Tuning a minibinder against aspartate kinase

The target is aspartate kinase from Eubacteriales, possibly just one domain of it: MNGVSKLSVSDDIALVTFNKIGADLKFISAVFTDFANEGINIDMISQTAPTGDFVSVSFTVASEDLIKVLALTNKYKKQYPDIKPLVSSNNSKVQLFGEEMRNMEGVAAKAISTVASADAHVLMITTSEVDISLLVTDYNLEQTVELLETEFGVKAER

The starting binder has 65 residues: DDDGEVYYYIFFDGQDEPEIEDVKDADEDAEEILDRLKADPTVVAIYEAYYEGGQLLTQLVFDRQ

Folding the sequences together gives this model.
């Protein structure tokens, strides 16, 4: 009993970062609505705390949707001329899921420690009561997955 | 196999999909390609995609206004 019942690996994930956008959610809400209208699934989302009037927002999409994301971003450059998306592709999302996780302490620490021992390059971490998701580069990905399988007694699903 | 290779995603006015140019396949070098594209008034944005340390990085390198 270790709090994790499923380990999933999704390949070909792009991380998109919009730096220095207004702290008001109206812009990012409009952008994500346009993504949804184009059939683009947005996953892992992170926003910095505001620095002055600005935040940075990072999110993931499948690499196959990256061209559409860039095309839609070009539409907003007139309104936000300083928007310059930063993109990293060829990444993988490693997801640990377990209902029992909500009742346990230290599952995230154990997962992160395991990933660190694999010398993985981690771009983003998100957690919930039942989910720990890590976005990692291709560097040492297979060793990272193998160590997580061993640590949590699960087999990765792809 | 793509390490060190550079691509441009070229967005044209009135066109949703970009043209993709692999610099390795071009008769021009990267600077010549960019100079030609920036001079073309129908080009509204150029993104450069390249590998660095096994990551594919993409960034905006030109926008028209």

The target site has a helical face (Leu66, Ile67, Leu70, Ala71, Thr73, Asn74, Lys77), strand residues (Pro85 through Ser88, and Leu123) and loop residues (Ser89, Asn90, His121, Thr137, Tyr139). Every swap is made in the binder, on the best design so far, called the incumbent. All structures and binding effects here are computed, so experiments might show something different.

Trial 1. Is the predicted effect of Phe11Tyr + Asp63Glu on affinity enhancing, neutral or detrimental?

Result: Detrimental. The swaps add a hydroxyl on the binder's first strand and lengthen an acid on its fourth. Neither this variant nor the starting design can be placed reliably on the target, so contacts offer no explanation.

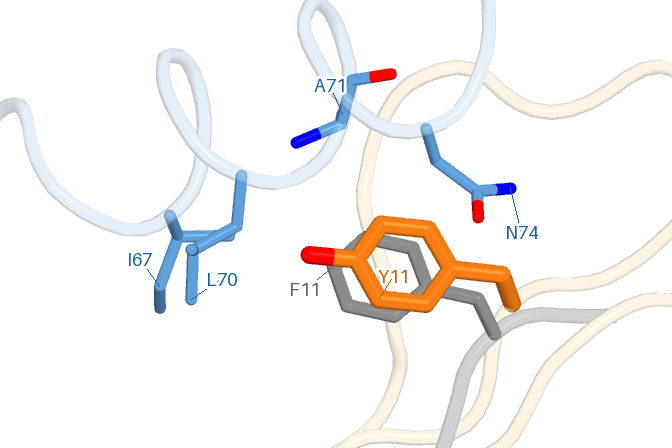
Phe11Tyr near target Ile67, Leu70, Ala71 and Asn74, with the old side chain gray, the new one orange and target residues blue. These views use one predicted model apiece and draw its polar contacts as dashes; the text counts only contacts that most of the models share.

Trial 2. Could you tell me whether Tyr47Ser + Leu60Gln is expected to lose or gain affinity?

Result: It loses predicted affinity. An aromatic and an aliphatic side chain on the binder's strands give way to polar ones. Lost hydrophobic surface may matter, but the binding position remains uncertain.

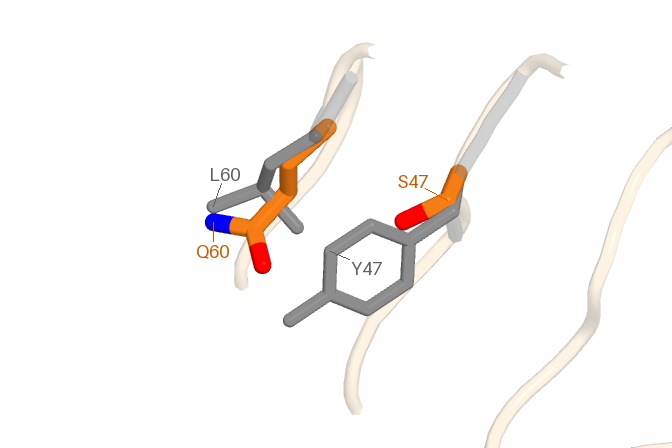
Tyr47Ser + Leu60Gln, with the old binder laid onto the new pose and no target residue close enough to draw.

Trial 3. A quick check on Ala45Asn: predicted gain, loss or wash?

Result: Wash. An amide replaces a small side chain on the third strand, still without a dependable docking arrangement. The starting design stays.

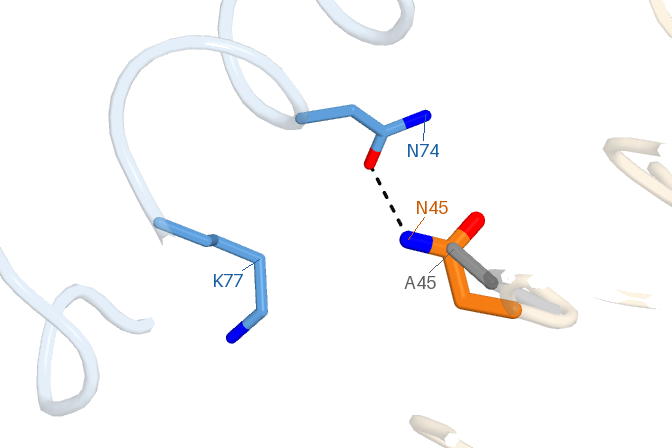
Ala45Asn near target Asn74 and Lys77.

Trial 4. Does Tyr9Asp leave modelled affinity intact?

Result: No, it drops. Aspartate generally suits a strand less well than tyrosine, a possible cause, though there are no trustworthy contacts to consult.

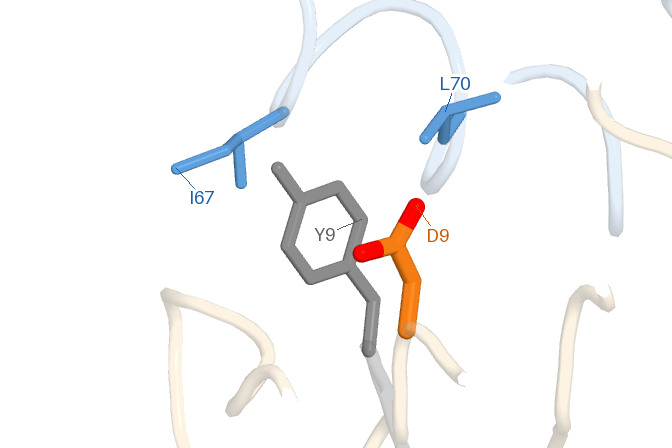
Tyr9Asp near target Ile67 and Leu70.

Trial 5. How would you classify the computed effect of Leu56Gln + Leu57Gln: enhancing, neutral or detrimental?

Result: Neutral. Two neighbours on the fourth strand become polar, and the binder still finds no definite seat. Neither swap is kept.

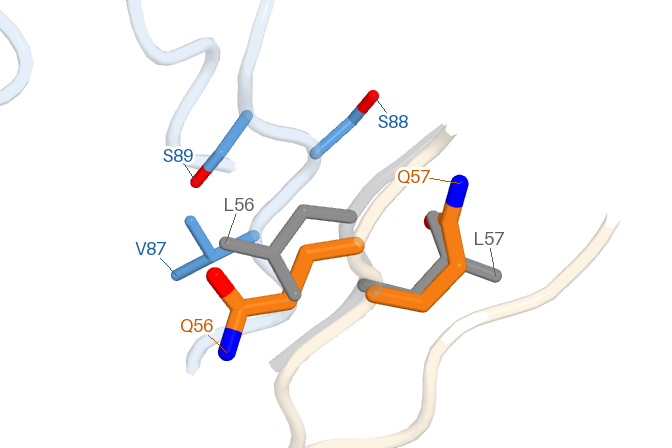
Leu56Gln + Leu57Gln near target Val87, Ser88 and Ser89.

Trial 6. Would you say Glu17Gly loses or gains predicted affinity?

Result: It loses. Glycine removes a charge and may loosen a binder loop, but with the complex still ill defined, the cause is unknown.

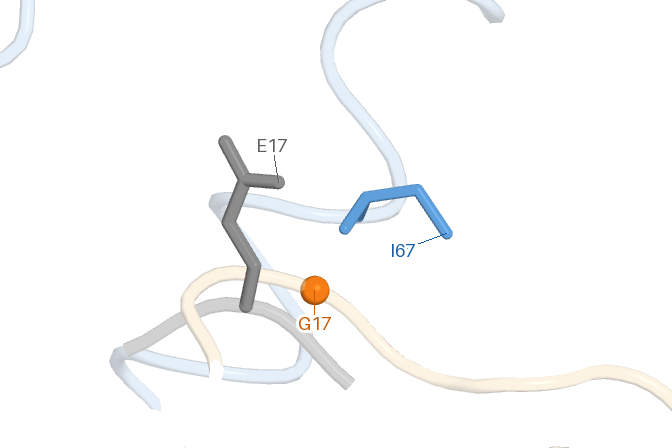
Glu17Gly near target Ile67.

Trial 7. What is the prediction for Leu56Asn: gain, loss or wash?

Result: Gain, and a large one. This becomes the incumbent. The previously unplaced binder now docks, with Asn56 hydrogen bonding backbone to backbone with target Ser89 and also bonding to that serine's side chain through its backbone. The fourth strand appears to pair with the target's strand. Since these bonds use the binder's main chain, asparagine probably helps indirectly, suiting the polar surroundings better than leucine.

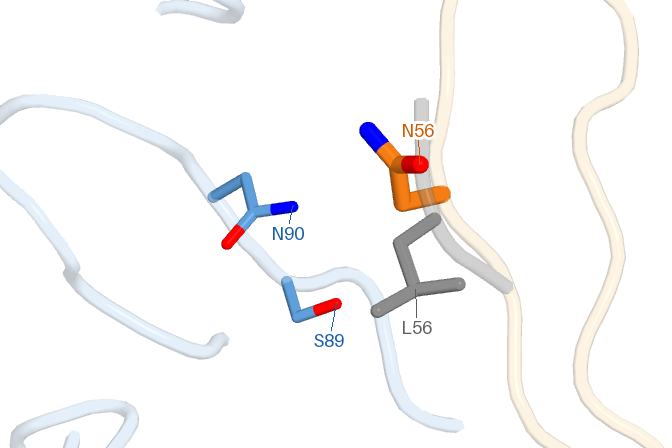
Leu56Asn near target Ser89 and Asn90.

Trial 8. Is computed affinity intact after Leu57Phe?

Result: No, it drops. Binder Leu57 rests against target Ser88, whereas phenylalanine only grazes Leu86, Val87 and Ser88. Neighbouring binder residues gain packing, but the broad ring seems a poorer fit beside the target strand.

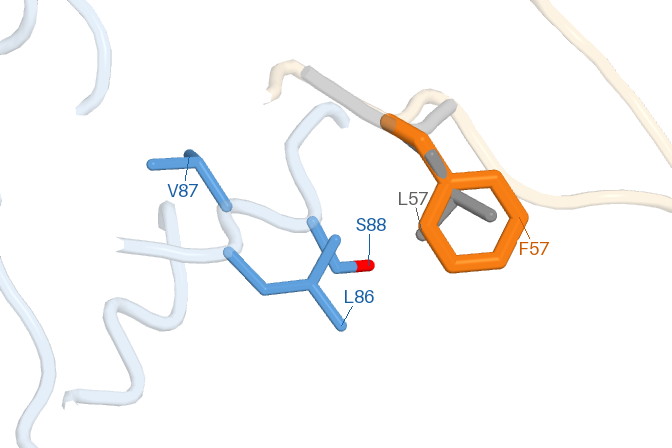
Leu57Phe near target Leu86, Val87 and Ser88.

Trial 9. Is Asn56Thr + Thr58Val predicted to be enhancing, neutral or detrimental?

Result: Neutral, so the incumbent stays. The backbone bonds from binder position 56 to target Ser89 and from 58 to Val87 both survive. Thr56 trades the extra Ser89 bond for one to target Asn90, and Val58 leans on Val87. The pairing apparently tolerates these compact side chains.

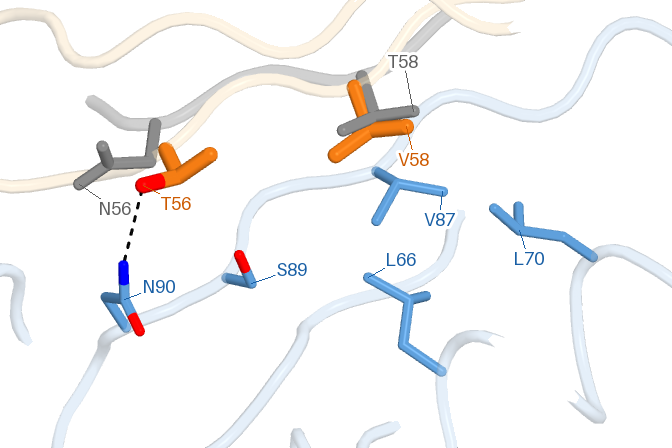
Asn56Thr + Thr58Val near target Leu66, Leu70, Val87, Ser89 and Asn90.

Trial 10. Can you tell whether Phe11Tyr + Thr58Met loses or gains modelled affinity against the incumbent?

Result: It loses. Binder Tyr11 retains phenylalanine's packing on target Leu70 and Ala71 and adds a hydrogen bond to the Ile67 backbone. Binder Met58 keeps the backbone bond to target Val87 and also presses against it. These contacts do not explain the loss, although tyrosine at 11 also features in the loss of trial 1.

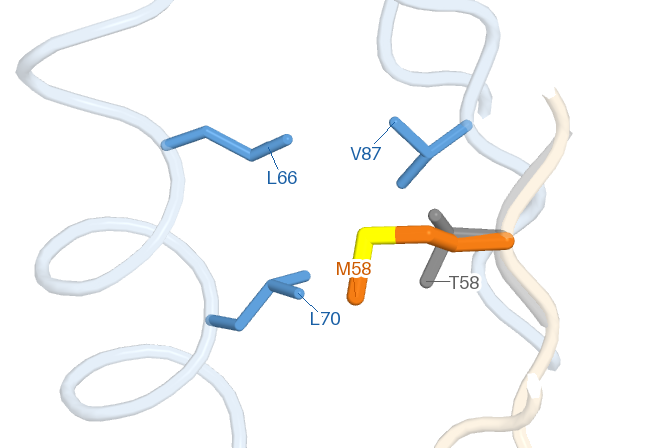
Thr58Met near target Leu66, Leu70 and Val87.

Trial 11. A quick check on Phe11Ala + Leu60Asp: computed gain, loss or wash?

Result: Loss. Alanine gives up the ring's contact with target Leu70 and Ala71 and merely brushes Asn74. Binder position 60, previously in faint contact, gains a salt bridge to target Lys77 and packing on Lys84. The missing ring plausibly outweighs the new charge pair, but either swap could be responsible.

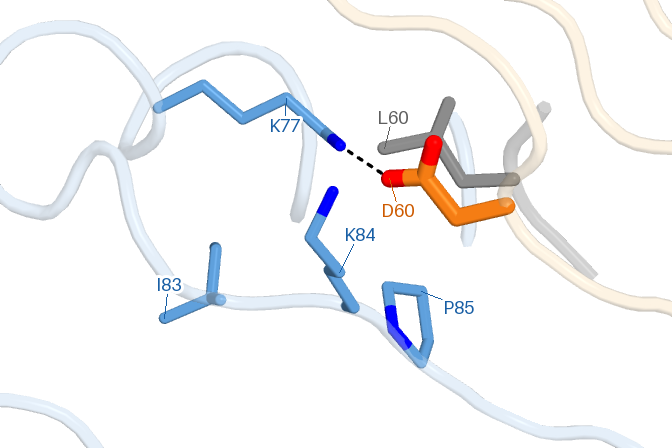
Leu60Asp near target Lys77, Ile83, Lys84 and Pro85.

Trial 12. Does Gly53Asn + Gln55Tyr preserve predicted affinity?

Result: No, it drops. Binder position 53 hardly reaches target His121 either way. Binder Gln55 hydrogen bonds to target Ser88 and lies against Leu123, while tyrosine spreads over His121, Leu123 and Thr137 without that bond. The polar link may be worth more than the wider packing.

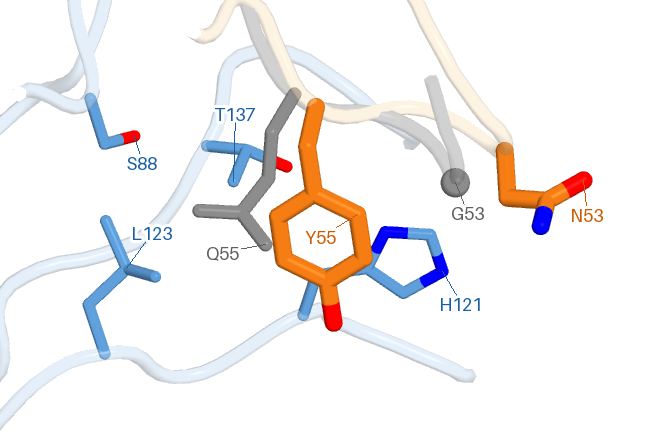
Gly53Asn + Gln55Tyr near target Ser88, His121, Leu123 and Thr137.

Trial 13. Is the modelled effect of Phe11Met + Gly54His enhancing, neutral or detrimental?

Result: Detrimental. Binder Met11 holds on to target Leu70 but loses Ala71. Where glycine makes scant contact, binder His54 meets target His121 and Tyr139 and bonds through its backbone to Thr137. Reduced cover of the helix is a possible cause, though the histidine cannot be ruled out.

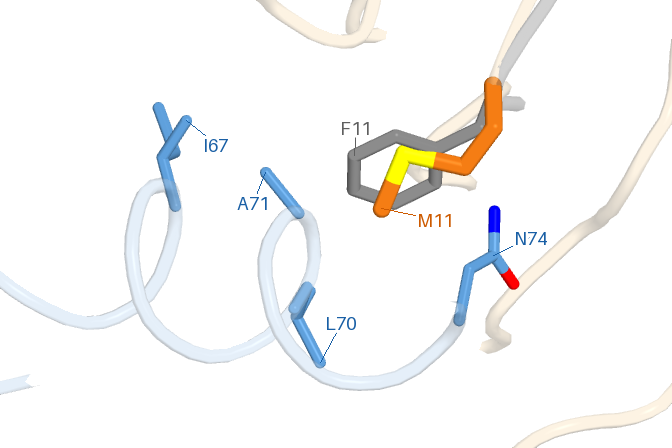
Phe11Met near target Ile67, Leu70, Ala71 and Asn74.

Trial 14. Would you expect Leu57Ala to lose or gain affinity?

Result: It loses heavily in the prediction. Trimming the leucine that sits on target Ser88 leaves the whole binder without a reliable placement. Together with trial 8, this suggests that position 57 needs a particular size and shape, with alanine too small and phenylalanine too broad.

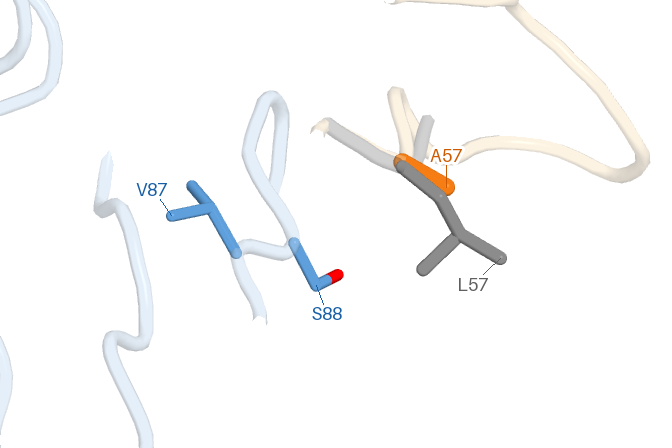
Leu57Ala near target Val87 and Ser88.

Trial 15. Val44Arg + Asn56Leu: predicted gain, loss or wash?

Result: Loss, and a large one. In the incumbent, Val44 only skims target Lys77 and Asn56 bonds to Ser89, but the variant no longer docks convincingly. Undoing trial 7 is the likely cause, though arginine near a lysine could add repulsion.

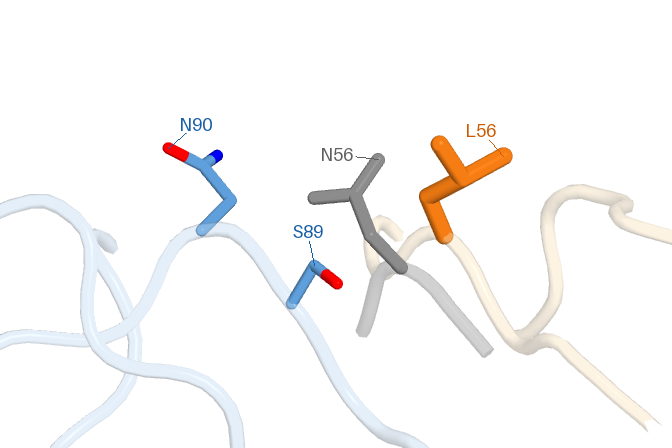
Asn56Leu near target Ser89 and Asn90.

Trial 16. Does Gly54Asp + Gln59Arg leave computed affinity unchanged?

Result: No, it actually increases, and both swaps join the incumbent. Binder Gly54 scarcely meets the target, while aspartate hydrogen bonds to His121 and Thr137 and nestles against both and Tyr139. Binder position 59 stays at the fringe of target Pro85 and Leu86. Elsewhere, binder Tyr9 gains contact with target Leu70, and Tyr47 with Leu70 and Thr73. A short carboxylate accepting hydrogen bonds is the likelier contributor, but it is not tested alone.

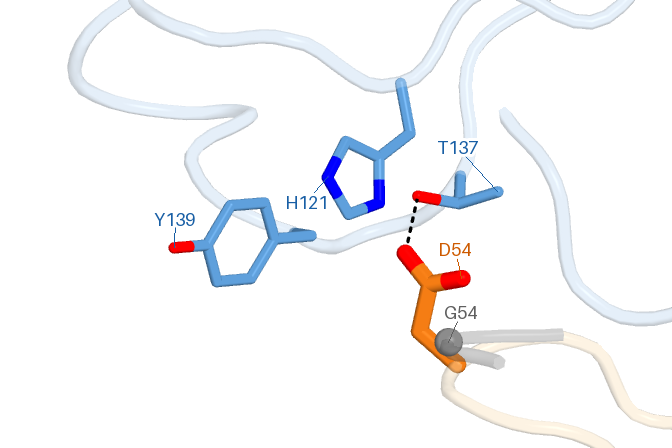
Gly54Asp near target His121, Thr137 and Tyr139.

Trial 17. How would you classify the predicted effect of Asp1Asn + Gln55Glu: enhancing, neutral or detrimental?

Result: Enhancing, and both swaps are kept. Binder position 1 has no lasting target contact in either form. Glu55 preserves glutamine's hydrogen bond to target Ser88 and now lies against His121 and Leu123, while binder Tyr9 picks up target Ile67. An acid of similar shape may suit the histidine's surroundings, although the charge removed at position 1 could also matter.

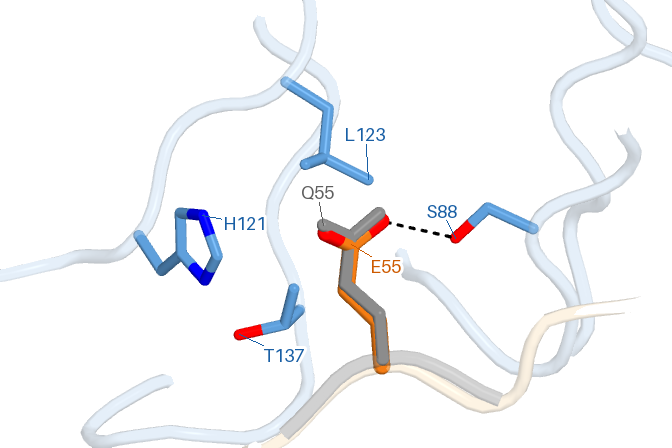
Gln55Glu near target Ser88, His121, Leu123 and Thr137.

The best design carries Asp1Asn + Gly54Asp + Gln55Glu + Leu56Asn + Gln59Arg, has a confidently modelled interface, and is predicted to bind far better than the start: NDDGEVYYYIFFDGQDEPEIEDVKDADEDAEEILDRLKADPTVVAIYEAYYEGDENLTRLVFDRQ

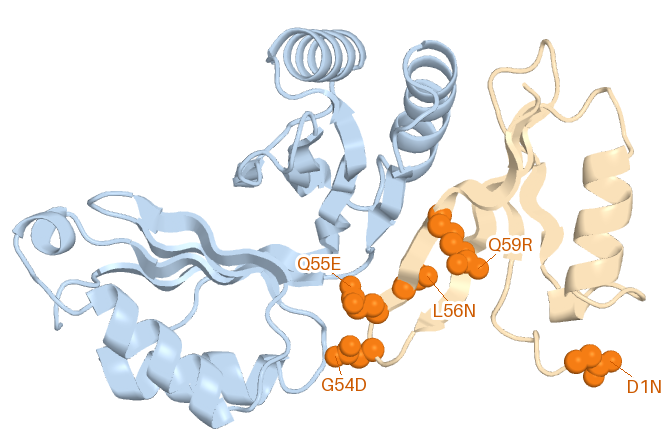
The final complex, with the target pale blue, the binder pale orange and side chains that differ from the start as orange spheres.

The predictions favor a binder whose fourth strand pairs with the target, through backbone bonds from position 56 to target Ser89 and from 58 to Val87. Position 56 does best with a small polar side chain: asparagine, or threonine when tried alongside valine at 58. Position 57 favors leucine, resting on target Leu86 and Ser88. Just before these, the best design uses acids, with Asp54 bonding to target His121 and Thr137 and Glu55 to Ser88, though each arrives with a second swap.

On the helical face, the predictions favor aromatic residues. Binder Tyr9 covers target Leu66, Ile67 and Leu70, and binder Phe11 covers Leu70, Ala71 and Asn74. Binder Tyr47 combines packing with hydrogen bonds to target Asn74 and the Leu70 backbone. Binder Leu60 and Asp63 complete the interface against target Lys77.

The clearest things to avoid, by these predictions, are leucine at 56 and alanine at 57, followed by phenylalanine at 57 and, at least in the starting design, aspartate at 9 or glycine at 17. Every variant replacing Phe11 also fares worse, always with another swap present. Added contacts are not enough on their own, and the favored designs keep the strand pairing and the aromatic cover together.